# Minibinder design against a Planctomycetia DUF3127 domain-containing protein

Target sequence: MSDSTVSGQVLLIEPVRSFGQSGFRKRLVVIQQARGKTTNYVPLDFVGDACSSVDDLREGDVIRVTYRLSGRRWQRDETAEVRYFLSVEALSFDFVEDARPPARPSGGSERRASRNAQTADSPF

Starting binder sequence: SRYIKERILETLEELKEKYSGEDAQVIEDFYNFIDSLPDEELSKFKENLEDFIIQTFLEYAEYNGVDESLEKEVINSLLDLIEELN

Predicted complex (target, then binder):
Amino acid sequence: MSDSTVSGQVLLIEPVRSFGQSGFRKRLVVIQQARGKTTNYVPLDFVGDACSSVDDLREGDVIRVTYRLSGRRWQRDETAEVRYFLSVEALSFDFVEDARPPARPSGGSERRASRNAQTADSPF
Amino acid sequence: SRYIKERILETLEELKEKYSGEDAQVIEDFYNFIDSLPDEELSKFKENLEDFIIQTFLEYAEYNGVDESLEKEVINSLLDLIEELN
């Protein structure tokens, strides 16, 4: 129960990007959350093997993402301004129940709705 | 835009020539990444090109265990280029 999660509706799915020959892959997915009259946008980086799981996503899906925070610090030299960078690394996700229009018939009863979406997470 | 992309690639090629083995491969991987970007992608970062370079290479370096001195040399060489062009 120590995993960090964030929930939202998929707004944007970018193509995979690869960094050289090392096999490092990254794919951006942005989810959105209603915050009263404003919208909160959470960019999520799916990296490595997690990139293939994004093939199951479509814009409009409501998902709960398990993530970790990845922060980086840069300073050119001791006199330079320090810069901080933050990214949210998506580790996995589950579909939230009732996130989409009914699936097309598959010939059996389906409970495609997320089984883990028992709470709408707070805005944080 | 396209001019800055060509200058970045040129700088990386020159840098690569100073290294061999794994260090040269690190530089070539970043070269290939930049080369693969659509020209309009770099235009998106015009006002924040330095931050784009820094964050992108740091992410790659962390994933591949790149030694800190190489990391600094690559990033600082590109930052020097960007400053020179402004």

All structures and binding outcomes here are computer predictions rather than measurements.

## Around target Phe19 and Trp74

The F33E+I75V variant is predicted to grip the target less tightly than the starting design. Binder position 33 still rests against target Phe19, and position 75 against target Trp74. Glutamate is probably a poorer partner for an aromatic ring, and valine offers less nonpolar surface than isoleucine, but their effects cannot be separated.

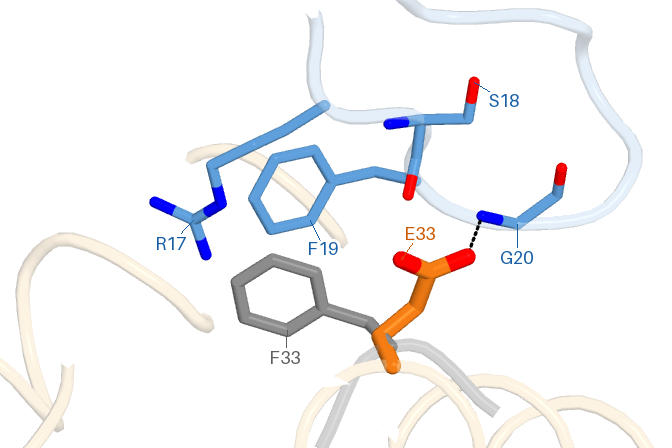
F33E beside target Arg17, Phe19 and Gly20, with the old side chain gray, the new one orange and target residues blue. In every panel, a dashed line is a polar contact in that particular model; the text goes by what most predictions agree on, which may be fewer bonds.

N76W+D80Q likely disfavors complex formation. Binder Asn76 touches target Trp74 and Arg76, whereas tryptophan keeps only Arg76. Neutral Gln80 gives up the binder's salt bridge to that arginine, and binder Leu58 also loses contact with target Trp74.

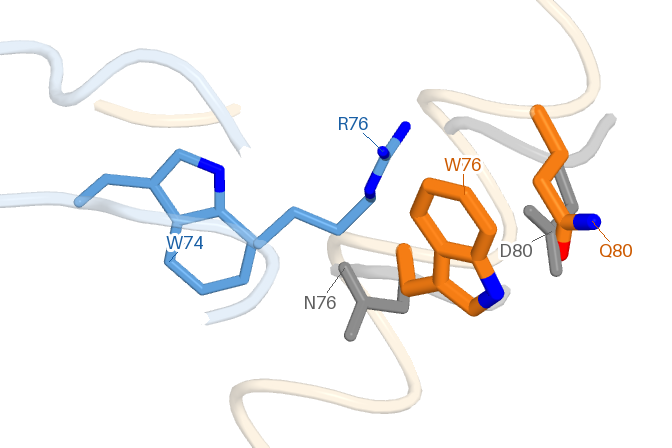
N76W+D80Q beside target Trp74 and Arg76.

## Target Arg83, Phe85 and Arg76

For D51N+N76Q, predicted affinity declines sharply. In the starting binder, Asp51 pairs with target Arg83 and lies against Phe85, while Asn76 meets target Trp74 and Arg76. The variant cannot be placed reliably, so its contacts are unknown, though losing the charge at 51 is a plausible cost.

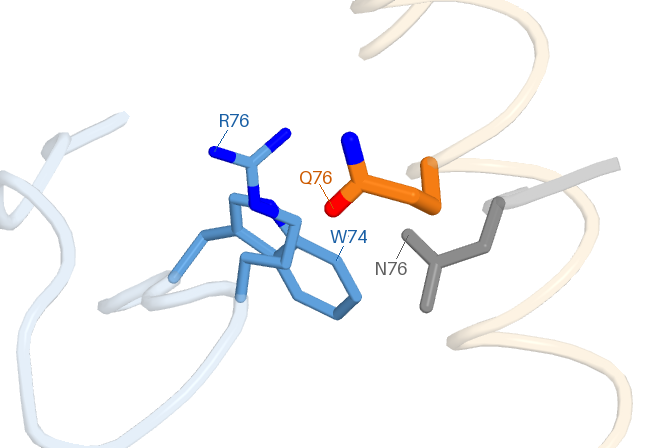
N76Q with target Trp74 and Arg76.

Set against the starting design, still the best so far, E71R+N76F shows inferior modelled binding. Binder Glu71 only grazes target Trp74, and arginine finds no lasting partner. Binder Phe76 keeps target Arg76 but loses Trp74, which may outweigh a new contact between binder Tyr60 and target Phe24.

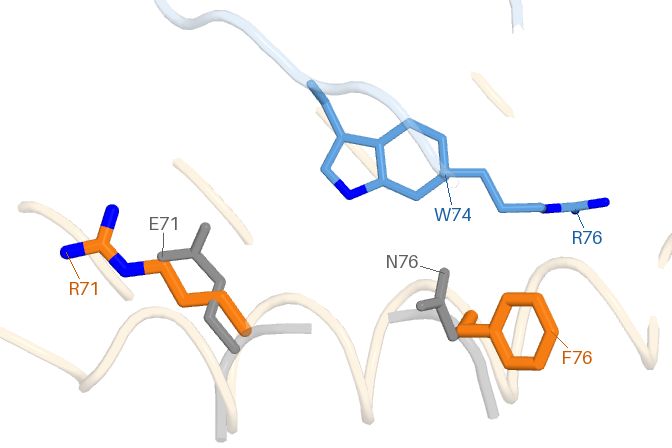
E71R+N76F near target Trp74 and Arg76.

D51Q+N64D counts as a loss for predicted binding. Binder Gln51 stays against target Phe85 but lacks the salt bridge to Arg83, while binder position 64 just brushes target Ser22 in both forms. The missing charge pair is the likelier cause.

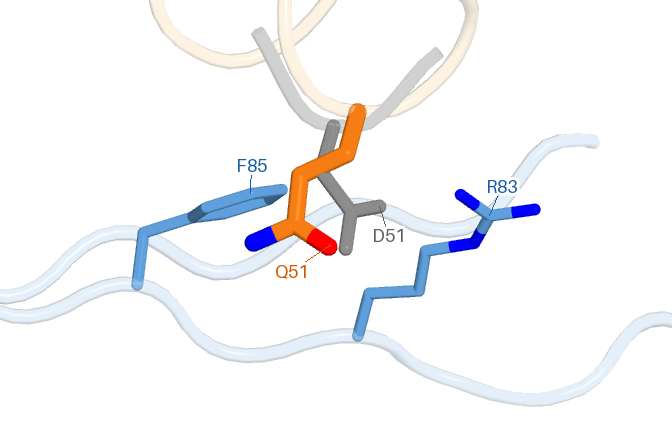
D51Q beside target Arg83 and Phe85.

## Target Lys26 and Arg72

In the E59Q+K72R variant, computed recognition of the target is poorer. Binder Glu59 forms salt bridges with target Lys26 and Arg72, despite sitting near the like-charged Asp45; glutamine instead hydrogen-bonds to Lys26 and Asp45. The binder's new Arg72 keeps the contact with target Trp74 and adds hydrogen bonds to the backbone of target Gln75 and Arg76. These gains apparently do not repay the lost salt bridges.

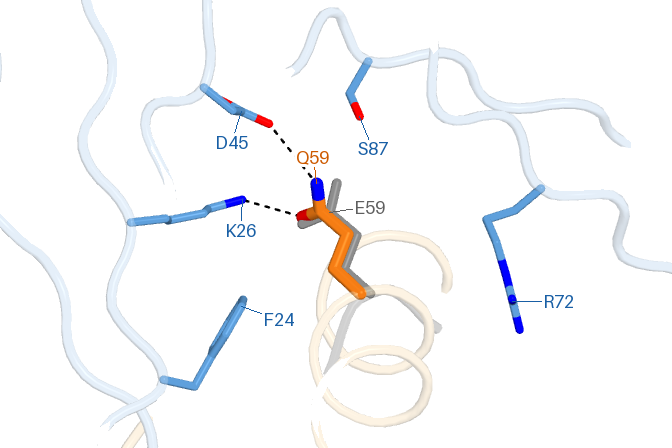
E59Q among target Phe24, Lys26, Asp45 and Arg72.

## The target loops bearing Phe19 and Arg76

The F33L+D80E binder is expected to hold the target less tightly. Binder Leu33 retains target Phe19 and adds Arg17. Binder Glu80 scarcely reaches target Arg76, which pairs with binder Glu83 instead. Either the missing aromatic ring or the relocated salt bridge could be responsible.

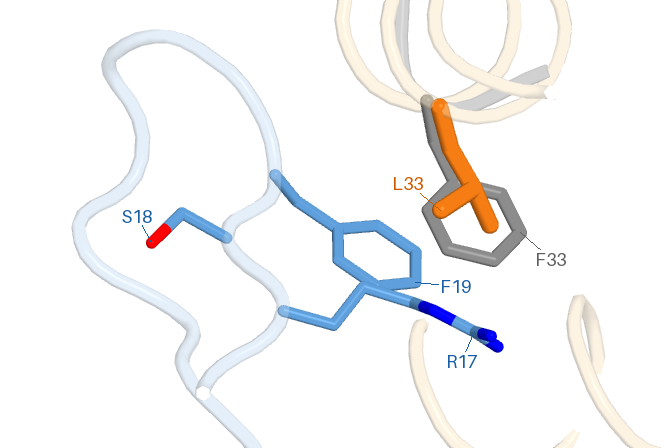
F33L beside target Arg17, Ser18 and Phe19.

F52V+N76F is predicted to strongly disfavor complex formation. Binder position 52 loses a glancing contact with target Arg17, while binder Phe76 now covers target Trp74, Gln75 and Arg76. Binder Leu58, Glu59 and Tyr60 gain contacts, but Asp51 loses target Arg83 and Phe85, and binder Gln55 also leaves Phe85. The earlier N76F variant lacks these losses, suggesting that the smaller Val52 changes how helix 4 sits.

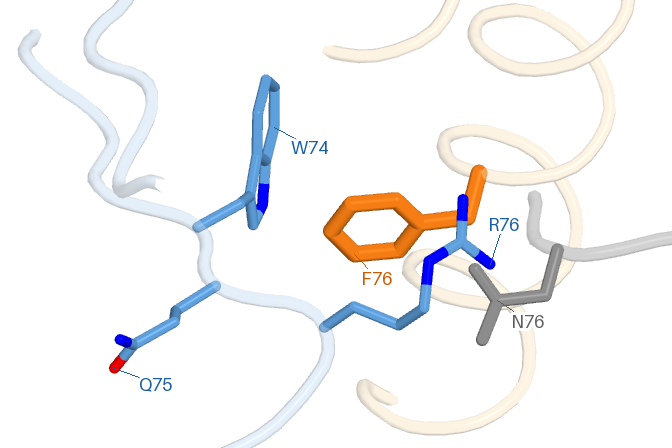
N76F beside target Trp74, Gln75 and Arg76.

## Target Arg17 and Phe24

For N32D+L37Y+Y63R, predicted affinity improves over the starting design. Binder Tyr37 reaches target Arg17, where leucine has no stable contact, and aromatic rings generally suit arginine's flat, charged end. Binder position 63 stays against target Phe24, position 32 remains unengaged, and binder Glu59 no longer crowds target Asp45. No single mutation can be credited, and all three carry forward into the new best design so far.

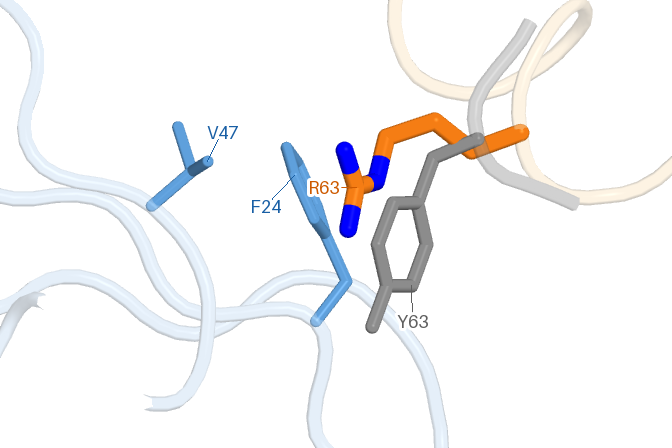
Y63R beside target Phe24 and Val47.

## Binder helix 4 and its neighbours

Compared with this new best, Y37K+L58E has far inferior predicted binding, and no reliable bound arrangement emerges. Lysine puts a positive charge where binder Tyr37 meets target Arg17, and glutamate replaces the nonpolar binder Leu58 that lies against target Arg72 and Trp74. Repulsion and lost packing are both plausible causes.

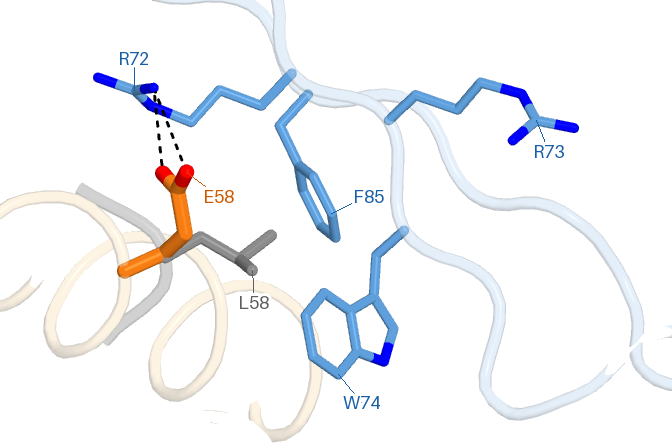
L58E with target Arg72, Trp74 and Phe85.

D51L+E62Y rates as a large setback for modelled binding. Binder Leu51 touches target Arg83 and Phe85 but cannot form aspartate's salt bridge. Binder Tyr62 only skims target Arg72, the charge partner of Glu62. Bulk seems a poor substitute for acids facing these arginines.

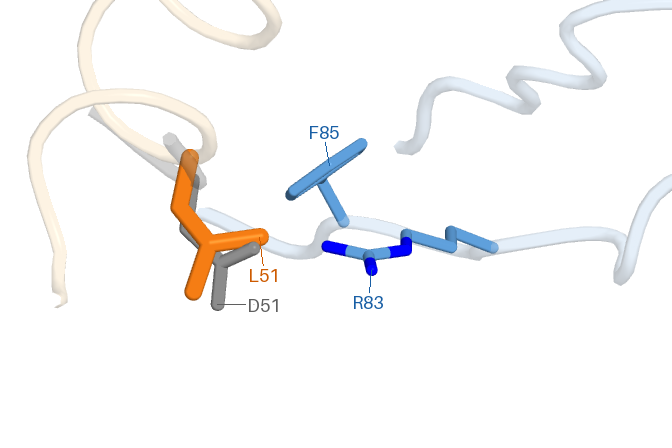
D51L beside target Arg83 and Phe85.

With E59Q+Y60I, predicted recognition is much poorer. Binder position 59 loses target Phe24 and its salt bridge to Lys26, hardly reaching even Arg72, while binder position 60 lets go of target Phe19. The whole binder shifts, gaining contacts with target Phe24 and Pro123 but pulling its Tyr37 and Glu41 off target Arg17 and its Thr56 off target Phe19. The original pair may help fix the binder's orientation.

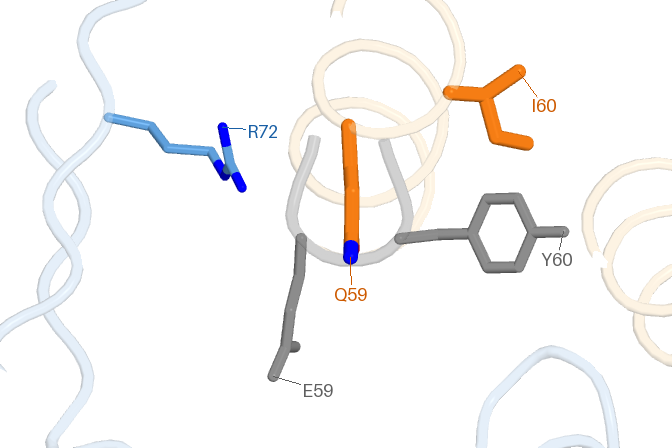
E59Q+Y60I near target Arg72, with the old binder overlaid on the new pose.

## The target segment from Phe19 to Lys26

The Q25D+Y60R variant has a looser predicted grip. Binder Gln25 hydrogen-bonds to target Gln21, a contact that aspartate loses. Binder Arg60 trades tyrosine's packing against target Phe19 for faint contacts with Ser22 and Phe24. Binder Asp29 and Thr56 also part from target Gly20 and Phe19, respectively, suggesting that the loop is less well supported.

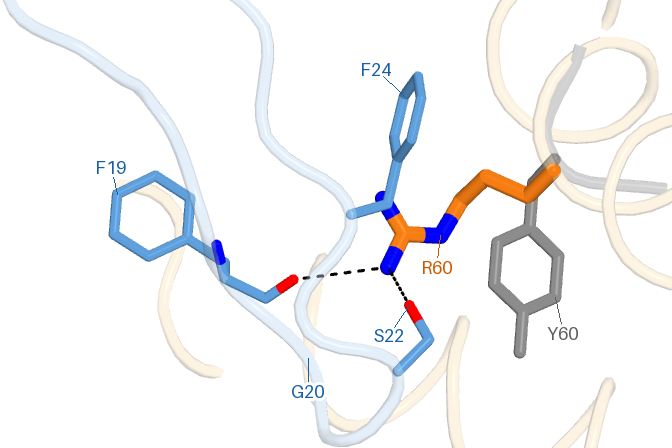
Y60R among target Phe19, Gly20, Ser22 and Phe24.

D29E+E59A+I75M likely hinders complex formation severely, and the variant has no dependable modelled position. Before mutation, binder Asp29 meets target Phe19 and Gly20, binder Ile75 meets target Trp74, and binder Glu59 pairs with target Lys26. Every variant that removes Glu59 fares worse, which points to that acid, although it never changes alone.

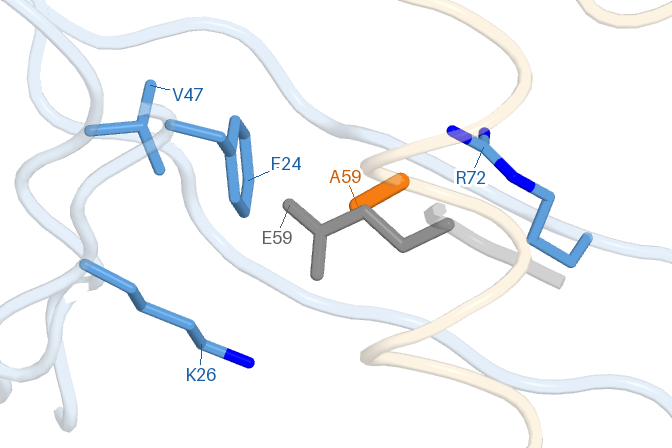
E59A with target Phe24, Lys26, Val47 and Arg72.

For F45K+T56N, computed affinity rises above the best design so far. Binder Thr56 rests against target Phe19, whereas Asn56 hydrogen-bonds to target Lys26, whose amino group suits an amide oxygen. Binder position 45 has no lasting target contact in either form. The new bond is thus the more evident explanation, though an indirect effect of F45K is possible. Both mutations are kept.

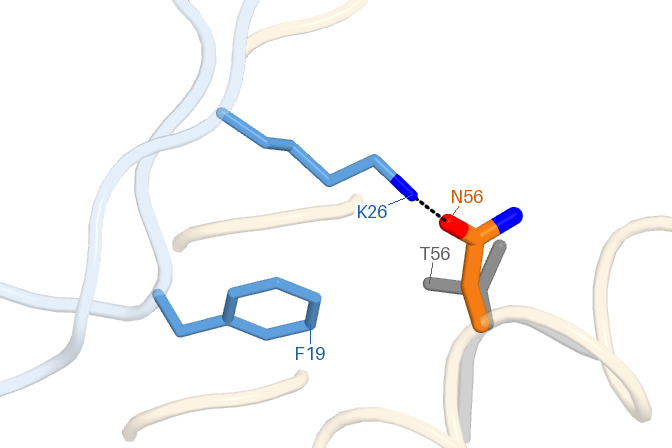
T56N beside target Phe19 and Lys26.

## Target Phe24 and Trp74

Against that updated design, R63W+N76V shows superior predicted binding. In this background binder Arg63 touches target Phe24 and Val47 and pairs with Glu89, but also sits near the positive Arg68. Tryptophan instead lies along target Ser22, Gly23 and Phe24, a stretch that may suit a broad, flat ring. Binder Val76 loses asparagine's hydrogen bond to target Arg76 yet still contacts it and Trp74. Binder Lys72 moves from target Trp74 to the Arg76 backbone, and binder Glu83 loses a salt bridge to that arginine. Both mutations are kept, with their separate contributions unknown.

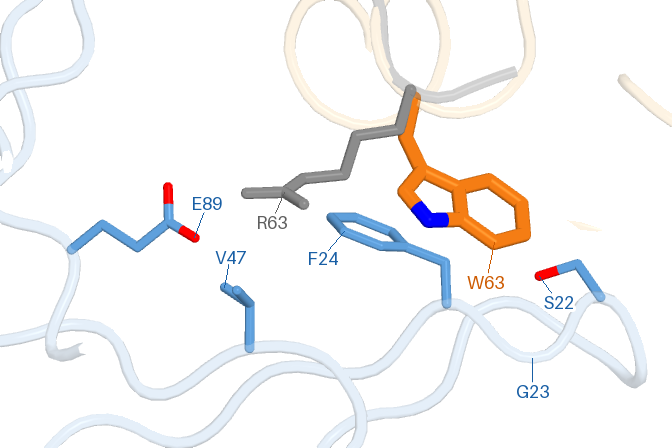
R63W among target Ser22, Gly23, Phe24, Val47 and Glu89.

## The whole interface

The best design overall carries N32D+L37Y+F45K+T56N+Y63W+N76V. It is predicted to bind far better than the starting design, and its interface is modelled with confidence.

Final binder sequence: SRYIKERILETLEELKEKYSGEDAQVIEDFYDFIDSYPDEELSKKKENLEDFIIQNFLEYAEWNGVDESLEKEVIVSLLDLIEELN

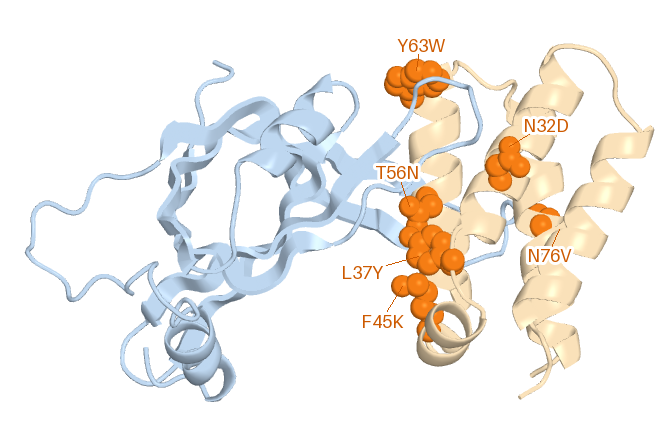
The final complex, with the target pale blue, the binder pale orange and side chains that differ from the start as orange spheres.

The predictions favor acids facing the target's basic residues: binder Glu41, Asp51, Glu59, Glu62 and Asp80 pair with target Arg17, Arg83, Lys26, Arg72 and Arg76, respectively. Support is strongest for Asp51 and Glu59, though mutations always come in groups. An amide at binder position 56 adds a hydrogen bond to target Lys26.

They also favor aromatic rings at binder positions 33, 37, 60 and 63 along the target loop from Arg17 to Phe24. Around target Trp74 they favor aliphatic side chains, supplied by binder Ile54, Leu58, Ile75, Val76 and Leu79.

Binder changes to avoid, on these predictions, are neutralizing the paired acids, placing charges at 33, 37, 58 or 60, shrinking Phe52 and enlarging the side chain at 76.